Researcher: The target is a UPF0033 domain-containing protein from Alphaproteobacteria, possibly a single domain of it: MQQIDVTGLKAPLPILKIRRALSAMAHDDVLMVVADDPDLVMVLPAFCEQAGHRLIMARQNGPCFYFELARGGATQKNTPHAFLQHAS

The starting nanobody is: EVQLVESGGGLVQAGGSLRLSCAASGFTGVRDQWGWYRQAPGKQRVVVASITDGGRTSYSNSVKGRFTISRDNAKNTVYLQMNSLKPEDTAVYYCAKALWERADYGEDLKLYWGQGTQVTVSS

A model of the two together, with the target as the first chain:
């Protein structure tokens, strides 16, 4: 439901804004992120694992990337290796 | 099916060097990005280096100036040159590859992970 737009921003601003938005959300709420920094493709999976959130979906359309992140709860555990559900 | 295989890990003395390799087999598309991650004992997996399809690189502050990521598109392989190794670099290192696949509205990301390779740096 919530969406933030971090296009035009460079490190560390996108991650800082995403962290702030997620910290204000309830457990299991979904954040949609619109971005244009390709570094987020590799950084967001690690950030979610470290912070206890989940990267549900990543998509690119033209110059923009779209990420869906699920807010983790107080008991959220690390997922061993997968950030997207399945490859095939 | 895409598979990633890391190699080049091992035991090394502090101050030493190692070169990790990660080769992908299977379909590899033309739009991809690579990353190296590490997970130290009892810690979370973190990104240490990444490289885009255009060759743009990024590094964590803890490895900047010591590690170099590179790619060889002909071999579908990514490398991590690790110099001036410290005991704090001891971890399992994972490579990852992000591929963009055609979807209804743009392209969907597929992430592939390797099995990991152990790097141990002794003092």
């Amino acid at each position: 439901m919530q969406q933030i737009d971090v296009t035009g921003l460079k490190a560390p601003l996108p991650i800082l804004k995403i962290r702030r938005a997620l910290s204000a959300m309830a457990h299991d709420d979904v954040l949609m992120v619109v971005a244009d920094d390709p570094d987020l493709v590799m950084v967001l999976p690690a950030f979610c694992e470290q912070a206890g959130h989940r990267l549900i979906m990543a998509r690119q359309n033209g110059p923009c990337f779209y990420f869906e992140l699920a807010r983790g709860g107080a008991t959220q555990k690390n997922t061993p290796h997968a950030f997207l559900q399945h490859a095939s | 099916e895409v598979q990633l295989v890391e190699s080049g890990g091992g035991l090394v003395q502090a101050g030493g060097s190692l070169r990790l390799s990660c080769a992908a087999s299977g379909f590899t598309g033309v739009r991809d990005q690579w990353g190296w991650y590490r997970q130290a004992p009892g810690k979370q997996r973190v990104v240490v280096a990444s490289i885009t399809d255009g060759g743009r690189t990024s590094y964590s502050n803890s490895v900047k100036g010591r590690f170099t990521i590179s790619r060889d598109n002909a071999k579908n392989t990514v490398y991590l040159q690790m110099n001036s190794l410290k005991p704090e670099d001891t971890a399992v290192y994972y490579c990852a590859k992000a591929l963009w696949e055609r979807a209804d509205y743009g392209e969907d990301l597929k992430l592939y992970w390797g099995q990991g390779t152990q790097v141990t740096v002794s003092s």

How does it sit?

Modeller: All structures and binding effects here are computed, not measured. Numbering runs sequentially along each chain, not by an antibody scheme. The binder's CDR3 lies against a target strand, with L109 pairing backbones with target A58. Binder Q33, Y37 and S50 cover the target helix around V41 and M42, while CDR2 reaches an acidic patch.

Researcher: If the start, our first reference, acquires Y112K, which way would binding move?

Modeller: Probably nowhere. CDR3's Y112 only grazes target A87, and lysine finds no lasting partner. The pose shifts and binder L111 meets target M42, but the reference stays.

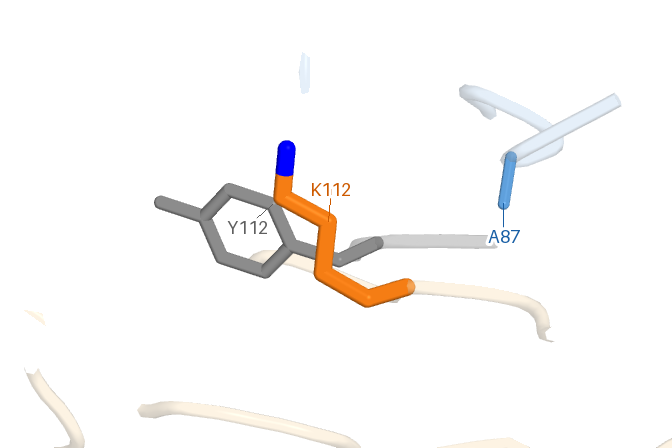
Y112K near target A87, with the old side chain gray, the new one orange and target residues blue. These views use one predicted model apiece and draw its polar contacts as dashes; a bond that most other predictions lack is treated as absent in the text.

Researcher: Does binding rise after R56T?

Modeller: No, it is predicted to fall. R56 in CDR2 forms salt bridges with target D37 and D39, which short, neutral threonine cannot. That loss is a plausible cause, though the variant cannot be placed reliably.

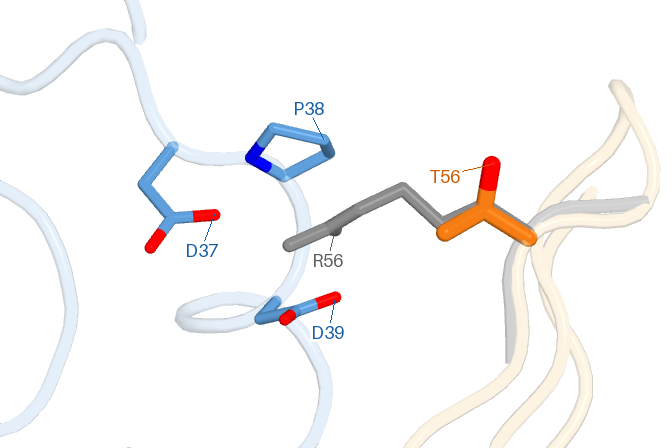
R56T laid onto the earlier design's pose, beside target D37, P38 and D39.

Researcher: What does D108A do to binding?

Modeller: Nothing notable is predicted. CDR3's D108 only brushes target A58, and alanine brushes A58 and R59, so there seems little to lose here.

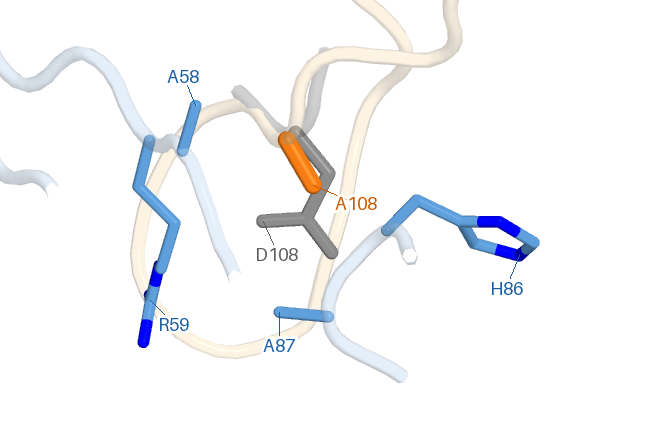
D108A with target A58, R59, H86 and A87.

Researcher: Say what D108E does to the interaction.

Modeller: It should hold steady. The longer glutamate keeps the charge but only skims target M57, A58 and L84.

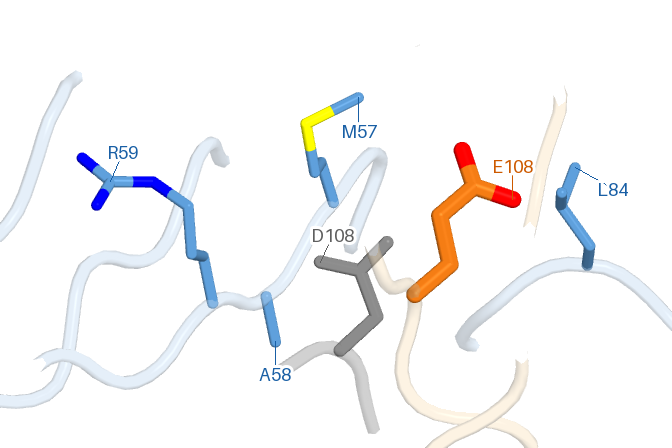
D108E with target M57, A58, R59 and L84.

Researcher: Would you expect D108F to help engagement?

Modeller: No, modelled engagement seems unaffected. The ring does rest against target M57 and R59, and in a shifted pose binder Q44 hydrogen-bonds to the backbone of target Q50. The contacts don't explain why this brings no benefit.

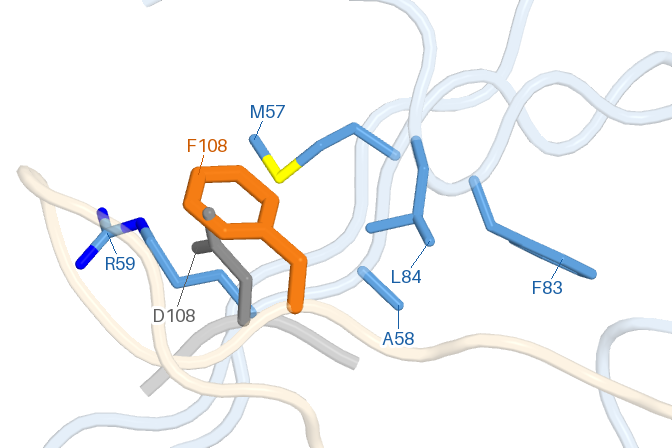
D108F with target M57, A58, R59, F83 and L84.

Researcher: Suppose the reference acquires Y105D. Where does binding go?

Modeller: Most likely it stays flat. This CDR3 tyrosine has no stable contact, whereas aspartate forms a salt bridge with target R59. The cost of taking those charges out of water may cancel the gain.

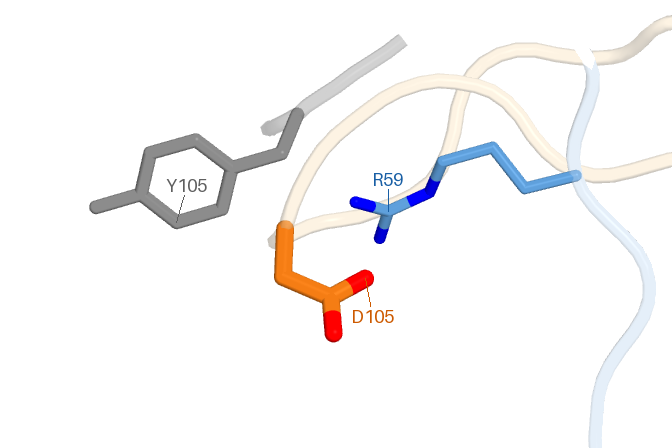
Y105D beside target R59, with the old binder laid onto the new pose.

Researcher: Tell me whether binding rises after L109I.

Modeller: Yes, predicted binding rises sharply, and this variant becomes the reference. Isoleucine keeps leucine's packing against target V41 and A58 and the backbone bond to A58, and adds R59 and F65. Its β-branched shape favors extended backbones, which may suit pairing with a strand. Elsewhere, binder Q44 bonds to target Q50's backbone and binder L111 meets target M42, while binder Q33 leaves target V41.

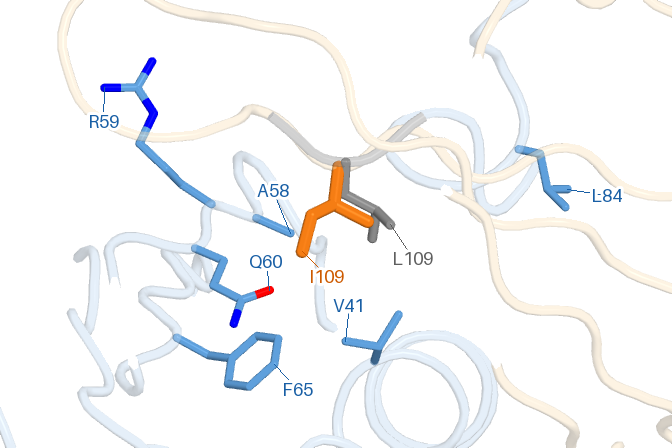
L109I with target V41, A58, R59, Q60, F65 and L84.

Researcher: What does D108Y do to binding on that background?

Modeller: It weakens predicted binding. In this reference, D108 has a salt bridge with target R59, which tyrosine trades for packing against M57 and R59. The earlier mutations at 108 had no such bridge to lose, which may be why they were tolerated. Binder W113 also parts from target F83.

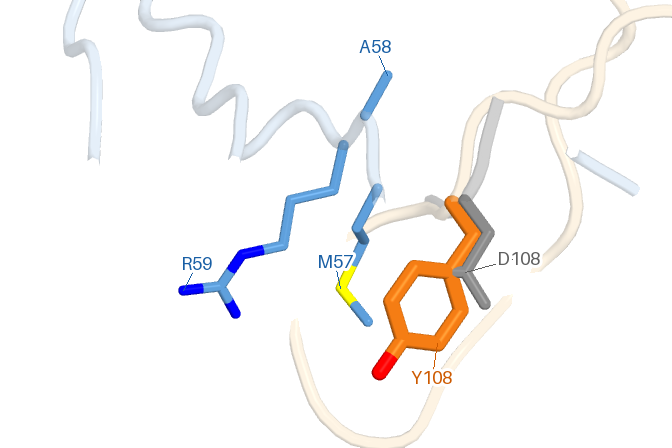
D108Y with target M57, A58 and R59.

Researcher: Describe what I109Q does to the interaction.

Modeller: It is expected to loosen it greatly. Isoleucine fits among target V41, A58, R59 and F65, a largely nonpolar setting that probably suits an amide poorly. With no dependable pose, glutamine's own contacts are unknown.

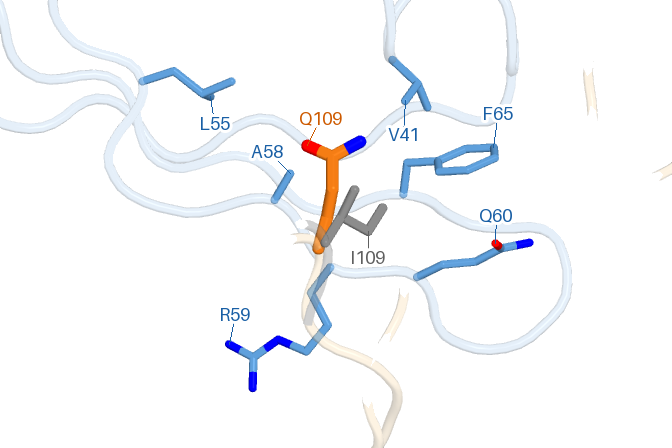
I109Q with target V41, L55, A58, R59, Q60 and F65.

Researcher: Should W100Y help the binder engage?

Modeller: Yes, it should help, and it joins the reference. CDR3's tryptophan touches target V41 and hydrogen-bonds to Q60, whereas tyrosine lies against Q60 and F65. Binder Q33 picks up target V41 and a hydrogen bond to P38's backbone, and binder L111 reaches target L84, although binder W113 loses target F83. The smaller ring may leave Q33 room to settle.

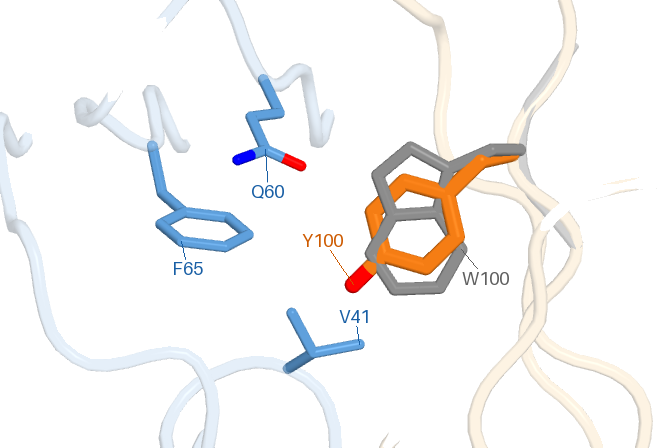
W100Y with target V41, Q60 and F65.

Researcher: If we add S58T, which direction does binding take?

Modeller: Probably neither. In CDR2, serine's hydrogen bond to target D39 gives way to threonine packing against the same residue, apparently an even exchange.

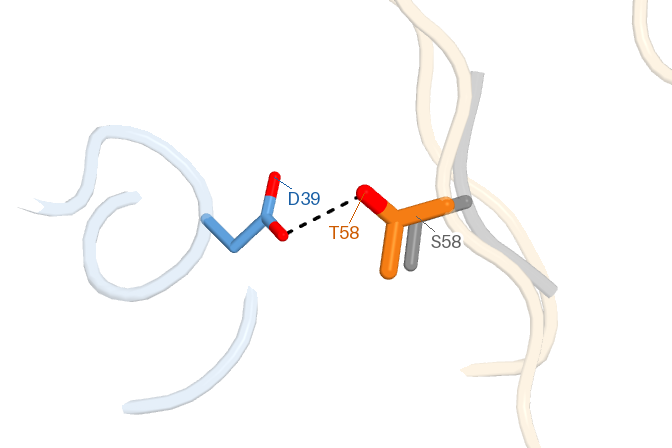
S58T beside target D39.

Researcher: Does binding go up with G35S?

Modeller: No, computed binding falls. CDR1's glycine scarcely reaches target M42, while serine presses against it. Binder Q33 loses its hold on target P38 and V41, and binder S58 its bond to target D39. Even a small side chain may crowd the space around M42.

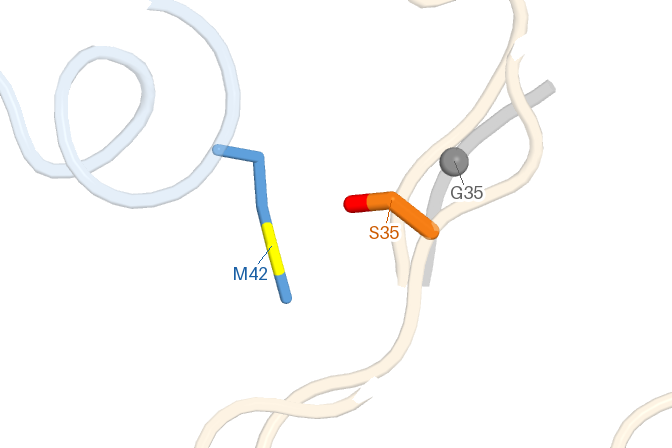
G35S beside target M42.

Researcher: How does A103E affect binding?

Modeller: Predicted binding holds steady. Alanine and glutamate at this CDR3 position both sit at the fringe of target R59, and the added charge forms no salt bridge.

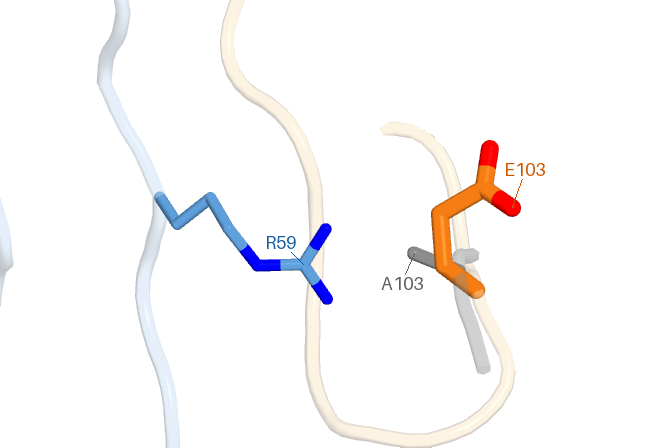
A103E beside target R59.

Researcher: Say what L111Y does to the interaction.

Modeller: It tightens the modelled interaction and is carried forward. CDR3's leucine contacts target M42, P45, F83 and L84 and pairs backbones with Q85. Tyrosine instead lies against target V41, P45, L55 and A87, hydrogen-bonds to V41's backbone, and bonds through its own backbone to H86. A ring with a polar tip seems to suit this nonpolar site with an available backbone partner.

The surroundings rearrange too. Binder Y37 and R45 gain target F83, and binder W113 gains target P45. Binder Y112 and W113 let go of target Q85, and binder S58 loses its bond to target D39.

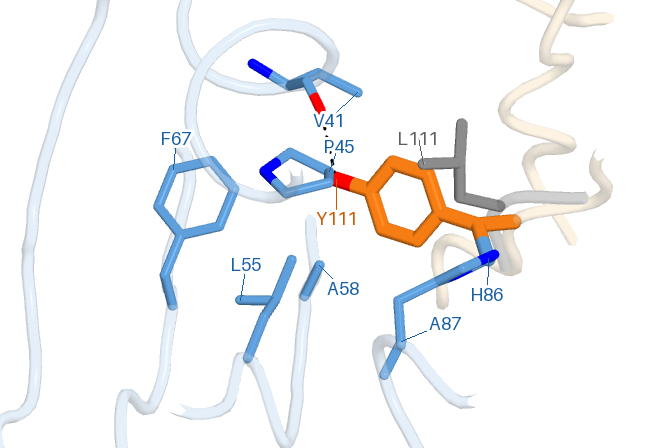
L111Y with target V41, P45, L55, A58, F67, H86 and A87.

Researcher: Would you expect S58R to aid engagement?

Modeller: No, it looks unchanged in the predictions. Serine now hardly meets target D39, while arginine packs against it and forms a salt bridge, and binder R45 adds packing with target E49. Binder R56 already pairs with D39, so a second arginine may be redundant.

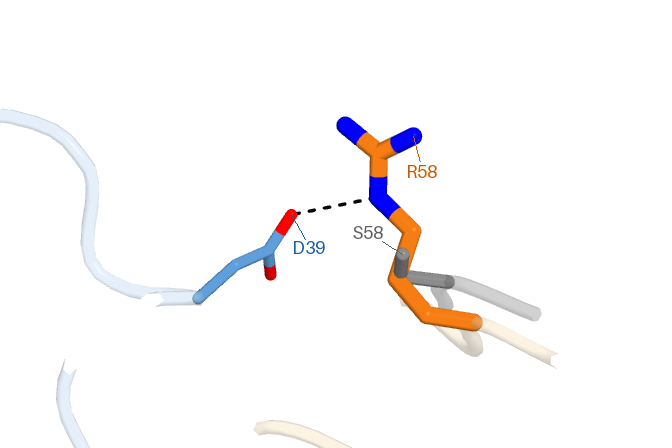
S58R beside target D39.

Researcher: Were the reference to acquire A98W, where would binding move?

Modeller: Steeply downward, most likely. CDR3's alanine sits just at the edge of target V41 and M42, and tryptophan packs against both. The pose shifts, bringing binder V47 onto M42 and stripping binder Q33 of its contacts with target P38, V41 and M42. The bulky ring appears to displace Q33.

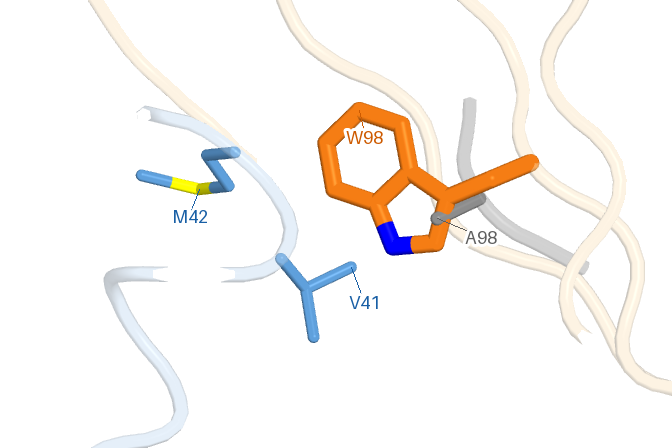
A98W with target V41 and M42.

Researcher: Does Q33P raise binding?

Modeller: No, a large drop is predicted. CDR1's glutamine hydrogen-bonds to the backbone of target P38 and packs against V41 and M42. Proline keeps only M42, cannot donate that bond and may distort the binder's backbone. Binder R31 and R45 also lose hydrogen bonds to target Q60 and Q50, respectively, and binder Y37 leaves target F83.

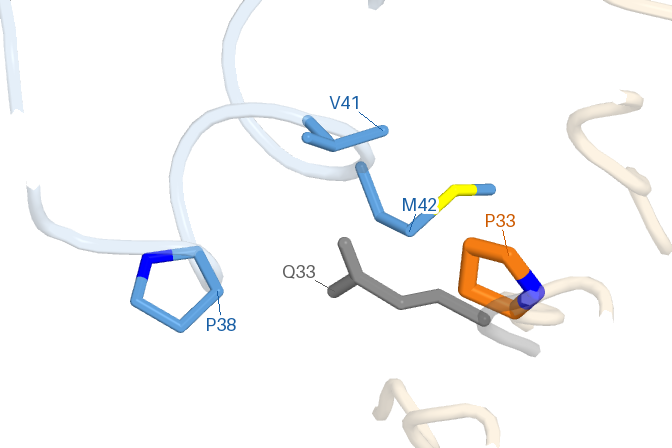
Q33P with target P38, V41 and M42.

Researcher: Which variant ranks highest overall?

Modeller: W100Y/L109I/L111Y, which has a confidently modelled interface and is predicted to bind far better than the start: EVQLVESGGGLVQAGGSLRLSCAASGFTGVRDQWGWYRQAPGKQRVVVASITDGGRTSYSNSVKGRFTISRDNAKNTVYLQMNSLKPEDTAVYYCAKALYERADYGEDIKYYWGQGTQVTVSS

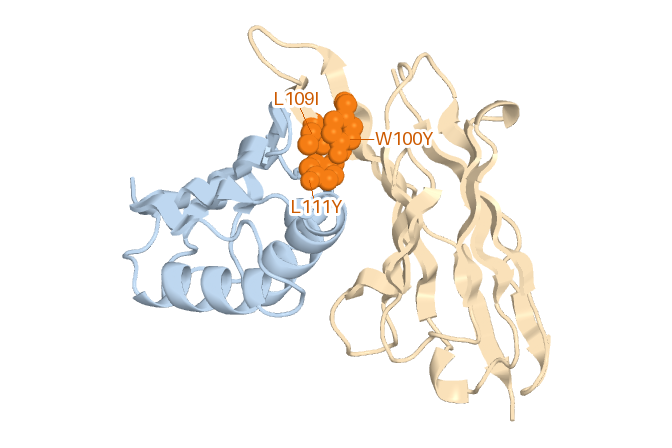
The whole final complex, with the target pale blue, the binder pale orange and the W100Y/L109I/L111Y side chains as orange spheres.

Researcher: What does this target want from a binder?

Modeller: The predictions favor a CDR3 that pairs with the target strand at A58 and covers the nonpolar surface around V41, P45 and F65. That means β-branched, hydrophobic isoleucine at binder position 109, the largest single gain, with tyrosines at 100 and 111. They also favor keeping three polar binder residues: Q33 for the backbone of target P38, R56 for target D39, and D108 once it pairs with target R59.

They disfavor added bulk at binder G35 and A98, which face target M42, along with glutamine at 109 and proline at 33. New charges at binder positions 58, 103, 105 and 112 bring no predicted gain, even where a salt bridge forms.